The binder covers a mostly helical patch on a RelE family toxin, part of a type II toxin-antitoxin system from an unclassified Thioalkalivibrio. Arginines crowd this surface, with glycines and a glutamine between them and a few hydrophobic side chains along one edge.

Target sequence: MDARDGAFVMLPVGKPFSTLFFVYRLNYKKSALKCLARMPRGERQRVTGALSRLARDPDEPALDVRPLQGREGYRLRIGRWRVLFRRQDDDLIILVLDAGARGGIYK

Starting antibody Fv: VH: EVQLVESGGGLVQPGGSLRLSCAASEFISNEDDQSWVRQAPGKGLEWVSVIDILGIISYADSVKGRFTISRDNSKNTLYLQMNSLRAEDTGVYYCAREPAYKPHYWGQGTLVTVSS VL: DIQMTQSPSSLSASVGDRVTITCQASQDVSDFLNWYQQKPGKAPKLLIFDAENRATGVPSRFSASGSGTDFTFTISSLQPEDIATYYCHQYYYNKETFGQGTRLEIK

Modelled complex:
Amino acid sequence: MDARDGAFVMLPVGKPFSTLFFVYRLNYKKSALKCLARMPRGERQRVTGALSRLARDPDEPALDVRPLQGREGYRLRIGRWRVLFRRQDDDLIILVLDAGARGGIYK
Amino acid sequence: EVQLVESGGGLVQPGGSLRLSCAASEFISNEDDQSWVRQAPGKGLEWVSVIDILGIISYADSVKGRFTISRDNSKNTLYLQMNSLRAEDTGVYYCAREPAYKPHYWGQGTLVTVSS
Amino acid sequence: DIQMTQSPSSLSASVGDRVTITCQASQDVSDFLNWYQQKPGKAPKLLIFDAENRATGVPSRFSASGSGTDFTFTISSLQPEDIATYYCHQYYYNKETFGQGTRLEIK
Repeated sequence: MDARDGAFVMLPVGKPFSTLFFVYRLNYKKSALKCLARMPRGERQRVTGALSRLARDPDEPALDVRPLQGREGYRLRIGRWRVLFRRQDDDLIILVLDAGARGGIYK
Repeated sequence: EVQLVESGGGLVQPGGSLRLSCAASEFISNEDDQSWVRQAPGKGLEWVSVIDILGIISYADSVKGRFTISRDNSKNTLYLQMNSLRAEDTGVYYCAREPAYKPHYWGQGTLVTVSS
Repeated sequence: DIQMTQSPSSLSASVGDRVTITCQASQDVSDFLNWYQQKPGKAPKLLIFDAENRATGVPSRFSASGSGTDFTFTISSLQPEDIATYYCHQYYYNKETFGQGTRLEIK
């Protein structure tokens, strides 16, 4: 007796595994893609895997995310790599701005 | 339960071509790396090719220039176009999909035999 | 190309024995190394990822360690269902490599 055909739609909380309809899309700037393509394969797999987790839950506690200082956006850290991104929550987009090691990506 | 199913194997003459397909029985997120691995009869595993989440492709030297990996994410299907086949390409071809934080999925394999 | 050399190539052991298999990489692969189990006529199954981490559902009798070029895989108490060939697999470089395999039999 659920009124699912009613006027209200419950927004699902971004639960990982079972709620694919509310996963963020990952959009990449060219500088980020160039850095990712130059990484060794295994390192790239770990970075892209972390980005996939971020897209499923931007607030996942296991991800090392911090706000950028003096800039709009966030930094995701994966070992020696850092990825700069912004969240566009209204559109469910994570825009990947840049990637690099040792802070060489702050512009 | 998700299963990967390879198809398109068979007997072919040297210099011939085959196209392998790998389809998932249920939707698998395309946030994964997708690979082909082969095994000659009585021998060990040999990595063949991978296409990653970003579409970056790598090949083993033994197949480069002859094999082409591709995928159709809308069909949840991975492909391997094999041209200029040689006797040493004989083996069972497995597909594998490696999601970011899920179990790896492997197919059952499809046999390719390259013989005069 | 990176060569992965497993030792021994084959071994026989009794139920309950501790079994150790080693894998040596010709170049540094850091911790980008997986261990697979393959039973006759079946596809490989991932047991250990990233040198030391058990995959989901893998029994605790399976463990592994190592980094760089030297890696060890251990079954603490051999069970009858562990009859298989075991492979190490590096994925650090763009060309991935399996070891030649270790065939394990029960006496």

Residues are numbered sequentially along each chain, not by an antibody scheme. All structures and outcomes here are computed, not measured in an experiment. Each mutant is made from the best design so far, called the baseline, and compared with it.

## Mutant 1

What happens when heavy-chain D33Y in CDR-H1 is paired with light-chain Y93K in CDR-L3?

Result: The pair is predicted to be harmful. Heavy-chain Asp33 forms a salt bridge with target Arg41 and a hydrogen bond with target Gln45. Tyrosine rests against both and hydrogen-bonds to the target's Thr48 and Gln45 backbone, but gives up the charge pairing. Light-chain position 93 only grazes the target either way. The lost salt bridge may matter, though neither swap is tested alone.

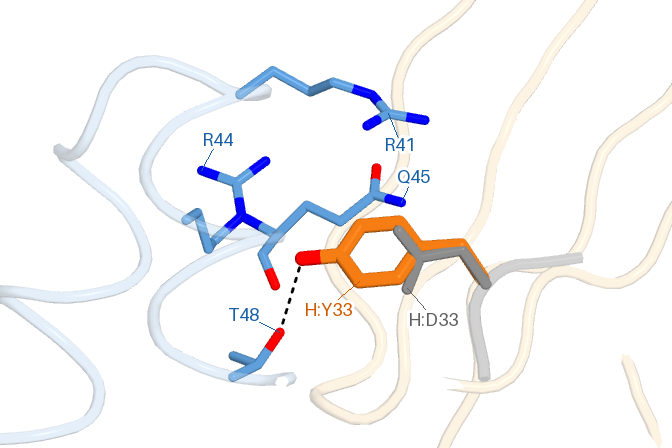
Heavy-chain D33Y, with the old side chain in gray, the new one in orange and target Arg41, Arg44, Gln45 and Thr48 in blue. Here and below, any dashes link polar atoms that lie close in one sampled model; the discussion ignores those that don't recur across predictions.

## Mutant 2

How does light-chain Y91K in CDR-L3 fare?

Result: It scores below the baseline. Light-chain Tyr91 lies against target Gly42 and Gln45. Lysine keeps the backbone hydrogen bond to that glycine and adds a bond to the glutamine, but loses the ring's packing and brings a positive charge near target Arg41. Both changes probably cost something.

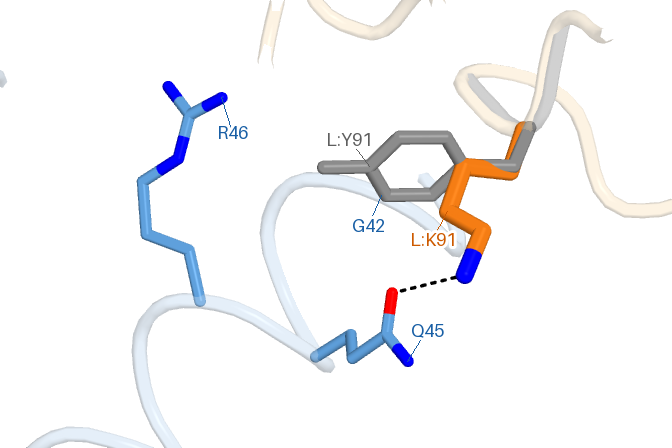
Light-chain Y91K with target Gly42, Gln45 and Arg46.

## Mutant 3

What follows from combining heavy-chain D33Q with heavy-chain I56D in CDR-H2?

Result: The combination is computed to be strongly unfavorable. It removes the charge that pairs with target Arg41 and the isoleucine that sits against target Ala37 and Arg44. The mutant cannot be placed reliably on the target, so its new contacts are unknown, as is each swap's share of the loss.

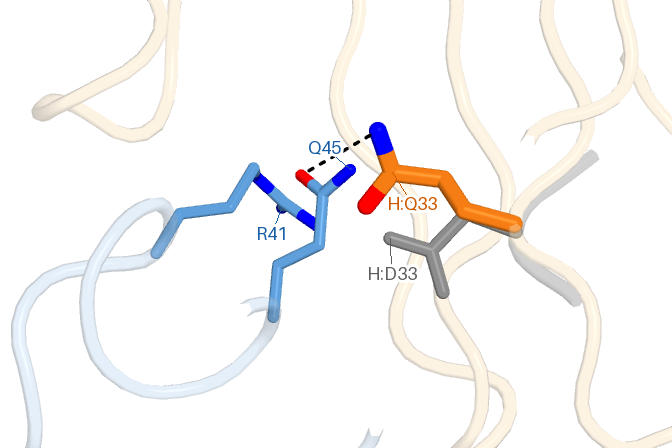
Heavy-chain D33Q with target Arg41 and Gln45.

## Mutant 4

Suppose the light chain takes F32W in CDR-L1 and D50Y in CDR-L2. Which way does the design move?

Result: It scores below the baseline. Tryptophan covers target Gly42, Glu43 and Arg46 as phenylalanine does, while the new tyrosine forfeits a salt bridge to target Arg46. Elsewhere, heavy-chain Glu98 gains a salt bridge to target Arg41, but heavy-chain Ala100 and Tyr101 lose their packing. The larger rings may shift how the antibody sits.

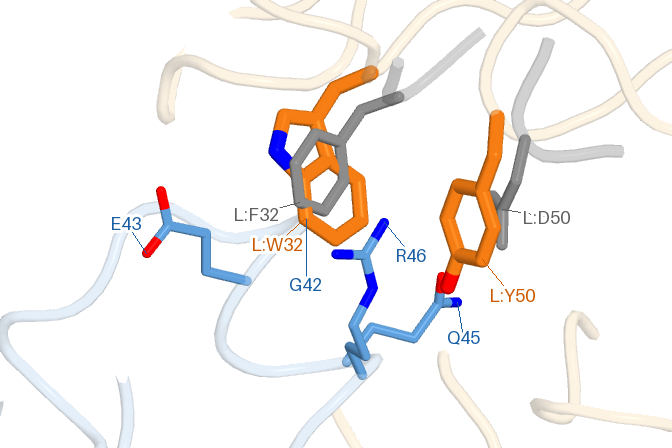
Light-chain F32W and D50Y with target Gly42, Glu43, Gln45 and Arg46.

## Mutant 5

What does heavy-chain F27L in CDR-H1 do?

Result: The swap is predicted to be harmless, scoring about level with the baseline, and is not carried forward. Neither side chain makes lasting contact with the target, which likely explains the indifference.

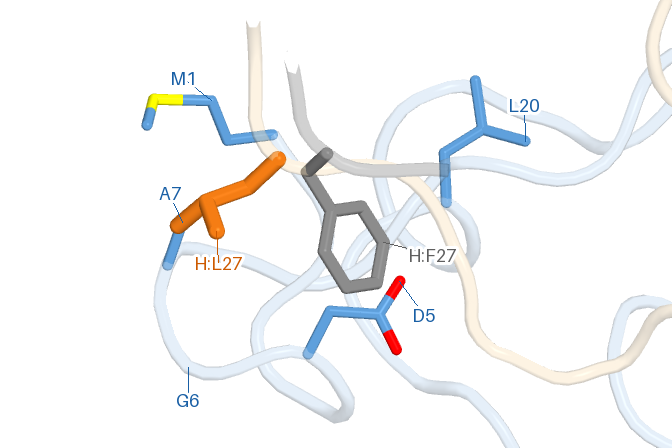
Heavy-chain F27L with target Met1, Asp5, Gly6, Ala7 and Leu20.

## Mutant 6

How do heavy-chain E31F in CDR-H1 and light-chain Y93P perform together?

Result: They are computed to be unfavorable. Heavy-chain Glu31 touches target Ser52 and forms a salt bridge with target Arg56. Phenylalanine keeps the serine contact and trades the bridge for packing against target Val23 and Leu26. The light-chain proline stays at the fringe of the interface. Either that trade or proline's constraint on the loop could be responsible.

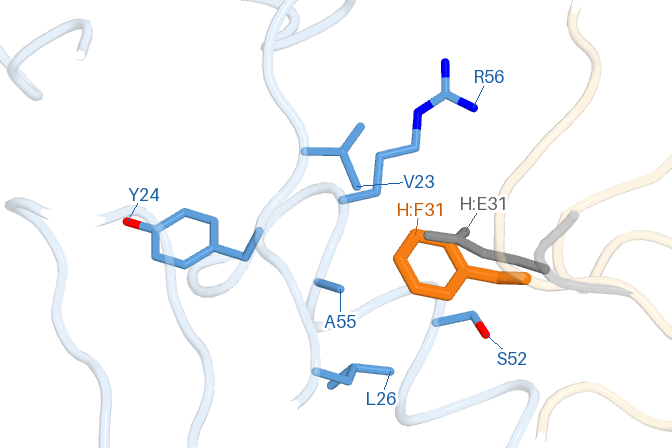
Heavy-chain E31F with target Val23, Leu26, Ser52 and Arg56.

## Mutant 7

What is the effect of heavy-chain I56Q with light-chain Y91L?

Result: This mutant scores far below the baseline. A polar side chain replaces the isoleucine against target Ala37 and Arg44, and a branched one replaces the flat ring over target Gly42 and Gln45. Poorer packing is a plausible cause, but no dependable model of the complex emerges to confirm it.

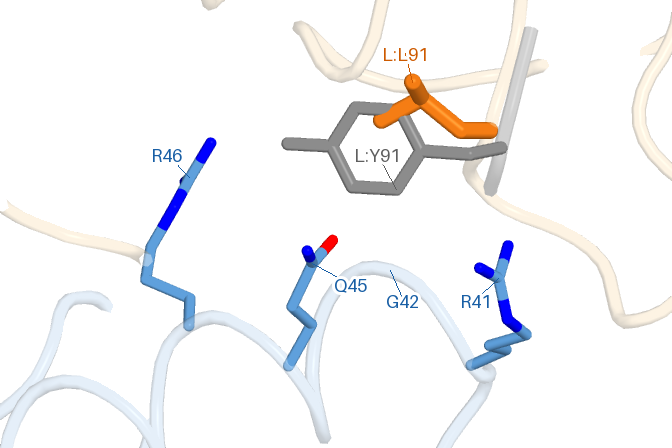
Light-chain Y91L with target Arg41, Gly42, Gln45 and Arg46.

## Mutant 8

Where does light-chain E96R in CDR-L3 leave the design?

Result: The swap is predicted to be very harmful. Light-chain Glu96 forms a salt bridge with target Arg41. Reversing its charge presumably turns attraction into repulsion, although the mutant's position on the target is too uncertain to show this.

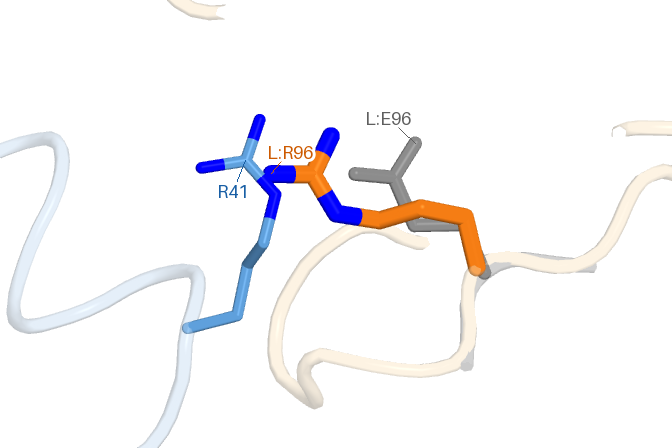
Light-chain E96R, laid onto the baseline's pose, with target Arg41.

## Mutant 9

What if heavy-chain K102N in CDR-H3 accompanies light-chain Y91K?

Result: The pair scores below the baseline. Heavy-chain position 102 has no stable contact before or after. The light-chain lysine again loses the tyrosine's packing and approaches target Arg41. Since Y91K is unfavorable alone, it is the likely cause here.

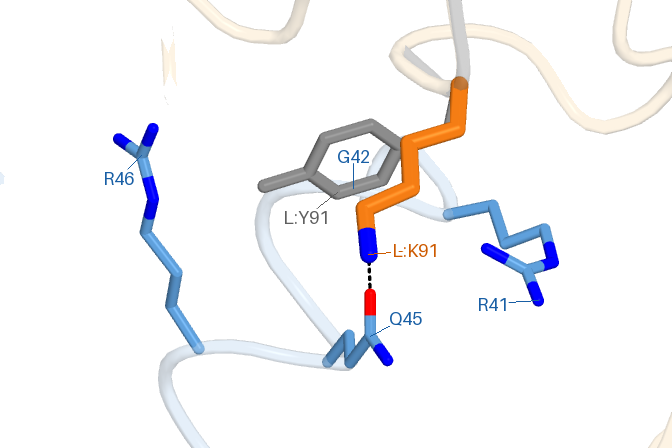
Light-chain Y91K with target Arg41, Gly42, Gln45 and Arg46.

## Mutant 10

How does the design respond to heavy-chain E98G in CDR-H3?

Result: The change is computed to be highly unfavorable. Heavy-chain Glu98 hydrogen-bonds to target Gln45, and with glycine there is no trustworthy bound arrangement. Losing that bond, removing a negative charge near a positive surface and loosening the loop could all contribute.

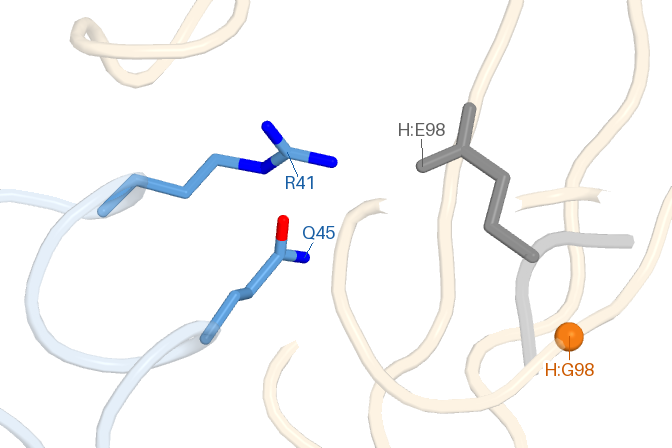
Heavy-chain E98G with target Arg41 and Gln45.

## Mutant 11

What does light-chain F32W do on its own?

Result: It scores far below the baseline. Phenylalanine fits against target Gly42, Glu43 and Arg46, whereas the tryptophan mutant cannot be positioned with confidence. Extra bulk may be hard to accommodate. Yet tryptophan does pack here alongside light-chain D50Y in mutant 4, with a smaller loss, so its cost seems to depend on its neighbors.

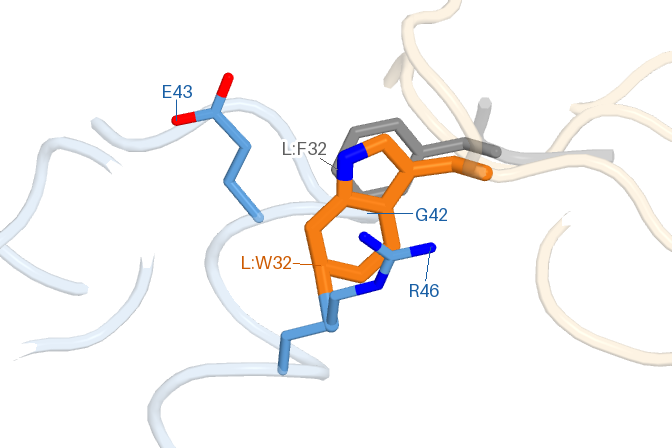
Light-chain F32W with target Gly42, Glu43 and Arg46.

## Mutant 12

How does light-chain D50A fare?

Result: The swap is predicted to be helpful and joins the baseline. Alanine gives up the salt bridge to target Arg46 and only brushes that residue. Heavy-chain Asp33 gains packing against target Arg41, while light-chain Tyr92 loses a hydrogen bond to target Glu43. These contacts do not readily explain the gain. Because light-chain Asp31 also pairs with target Arg46, another acid may not repay the cost of shedding its water.

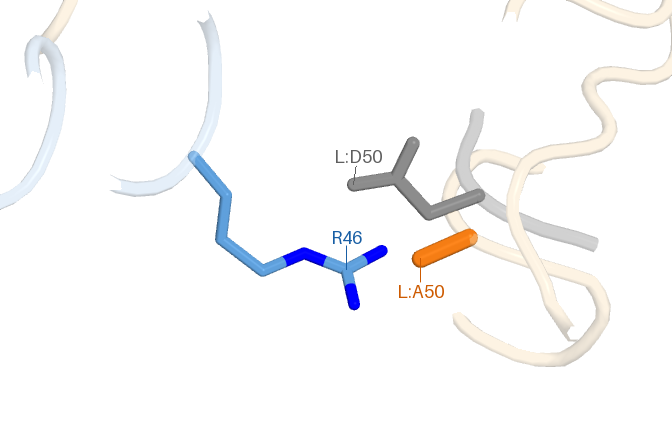
Light-chain D50A with target Arg46.

## Mutant 13

What comes of heavy-chain D33Y together with heavy-chain Y101F in CDR-H3?

Result: Against the new baseline, the pair is computed to be unfavorable. Heavy-chain Tyr33 again exchanges the salt bridge for packing against target Arg41 and Gln45, and heavy-chain Val50 loses touch with that arginine. The ring at heavy-chain position 101, now without its hydroxyl, moves from target Arg56 to target Arg53. The two effects cannot be separated.

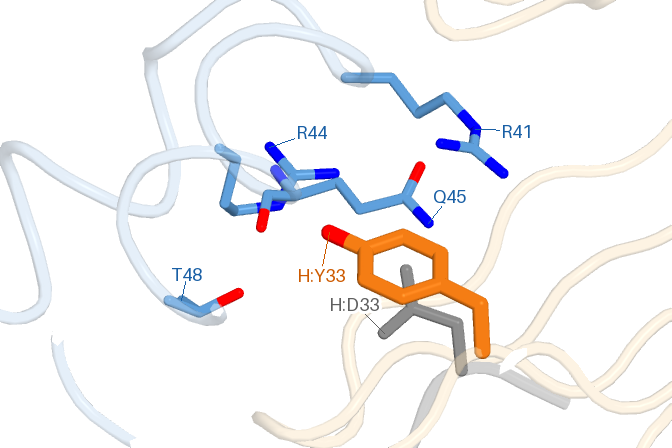
Heavy-chain D33Y with target Arg41, Arg44, Gln45 and Thr48.

## Mutant 14

What happens when the light chain takes S30K in CDR-L1 and N94D in CDR-L3?

Result: The mutant scores above the baseline, and both swaps are carried forward. Light-chain position 30 has no lasting target contact in either form. Light-chain Asn94 hydrogen-bonds to the backbone of target Arg41, whereas aspartate only skims target Met39, Pro40, Arg41 and Arg44. Longer-range attraction to those arginines might help, but no new bond accounts for the gain, and neither swap can be credited alone.

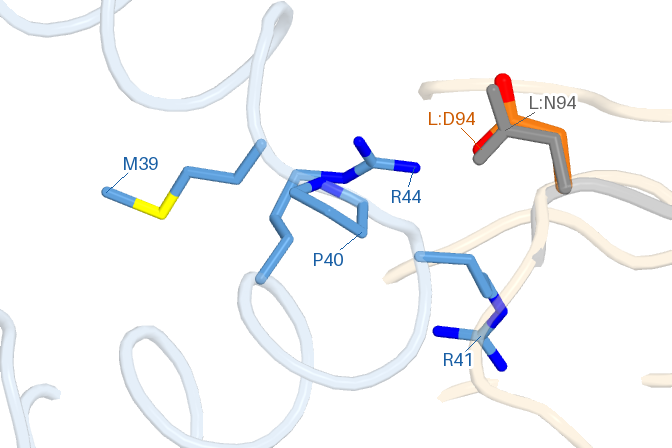
Light-chain N94D with target Met39, Pro40, Arg41 and Arg44.

## Mutant 15

What is the effect of light-chain F32V?

Result: Valine is predicted to be very harmful. It still touches target Gly42 but no longer packs against target Glu43 or Arg46. Taken with the tryptophan mutants, this suggests that phenylalanine has about the size and shape the site needs.

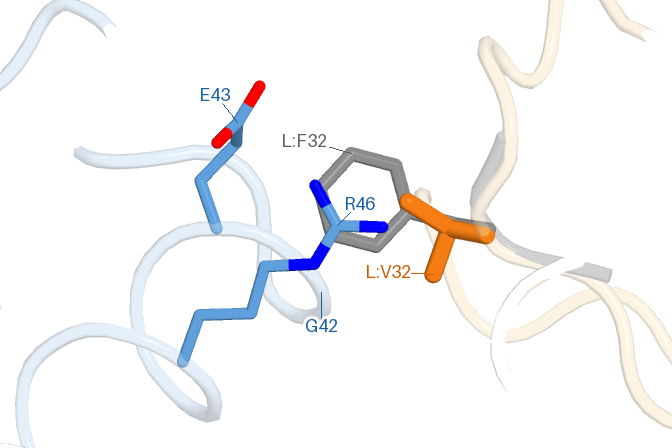
Light-chain F32V with target Gly42, Glu43 and Arg46.

## Mutant 16

How does heavy-chain D33Y perform with heavy-chain A100P in CDR-H3?

Result: The pair is computed to be roughly neutral, so the baseline stays. Tyrosine once more packs against target Arg41 and Gln45 in place of the salt bridge. Heavy-chain position 100 shifts its contact from target Gly49 to target Ser52. Proline, or the swaps now in the baseline, may offset a cost of the tyrosine, but no mutant isolates this.

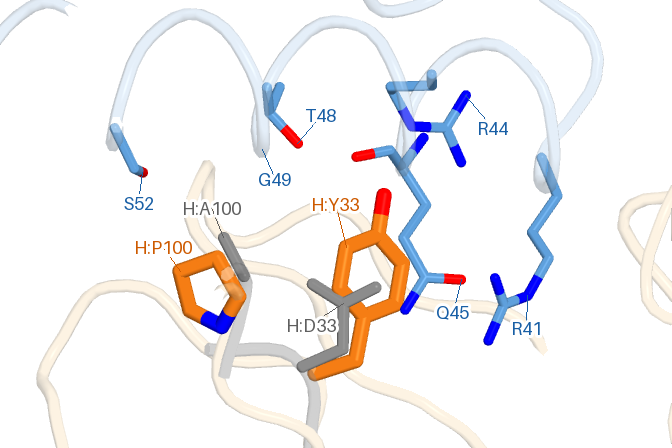
Heavy-chain D33Y and A100P with target Arg41, Gln45, Gly49 and Ser52.

## Mutant 17

Where do heavy-chain I53N in CDR-H2 and light-chain F32L take the design?

Result: It scores far below the baseline. Asparagine makes only glancing contact with target Thr48, where isoleucine packs. Leucine reaches target Gly42 and Glu43 but, like valine, misses target Arg46. Hydrogen bonds from heavy-chain Glu98 to target Gln45 and from light-chain Tyr92 to target Gly42 also disappear. The missing ring probably contributes, and the heavy-chain swap may too.

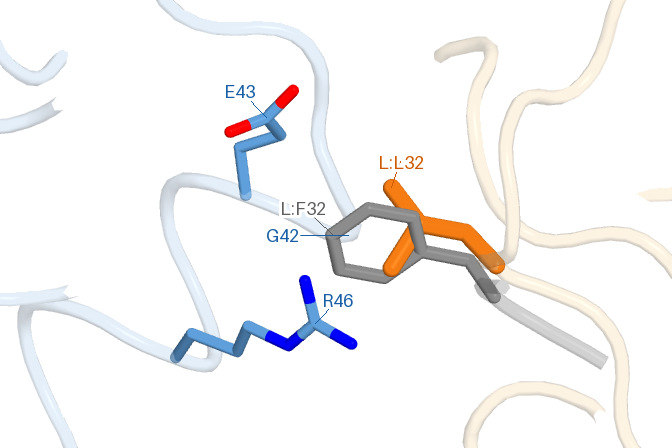
Light-chain F32L with target Gly42, Glu43 and Arg46.

The best design overall is mutant 14, which carries light-chain S30K, D50A and N94D. It scores far above the starting antibody, and its interface is predicted with confidence.

Final sequence: VH: EVQLVESGGGLVQPGGSLRLSCAASEFISNEDDQSWVRQAPGKGLEWVSVIDILGIISYADSVKGRFTISRDNSKNTLYLQMNSLRAEDTGVYYCAREPAYKPHYWGQGTLVTVSS VL: DIQMTQSPSSLSASVGDRVTITCQASQDVKDFLNWYQQKPGKAPKLLIFAAENRATGVPSRFSASGSGTDFTFTISSLQPEDIATYYCHQYYYDKETFGQGTRLEIK

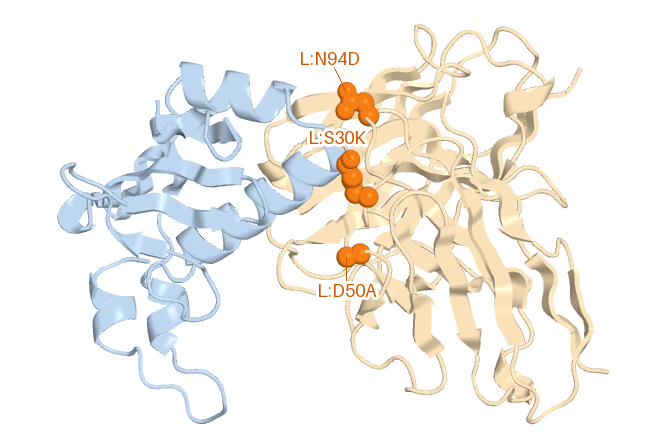
The whole final complex, with the target in pale blue, the binder in pale orange and the side chains that differ from the start as orange spheres.

The predictions favor a binder that meets this target's arginines with well-placed acids. Heavy-chain Asp33 and light-chain Glu96 pair with target Arg41, heavy-chain Asp52 with target Arg44, and light-chain Asp31 with target Arg46, while heavy-chain Glu98 hydrogen-bonds to target Gln45. Not every salt bridge pays, since alanine is preferred to aspartate at light-chain position 50. At the rim, light-chain Lys30 and Asp94 are favored as a pair.

They also favor aromatic rings around target Gly42, especially light-chain Phe32 and Tyr91, with light-chain Tyr92 adding packing and backbone hydrogen bonds. Heavy-chain Val50, Ile53, Leu54 and Ile56 supply hydrophobic contact in the model, and heavy-chain Ala100 and Tyr101 extend it along the helix, though none of these heavy-chain residues is tested alone. The changes to avoid are positive charges at light-chain positions 91 and 96, larger or smaller replacements for light-chain Phe32, glycine at heavy-chain position 98 and, less certainly, polar substitutes for heavy-chain Ile53 and Ile56.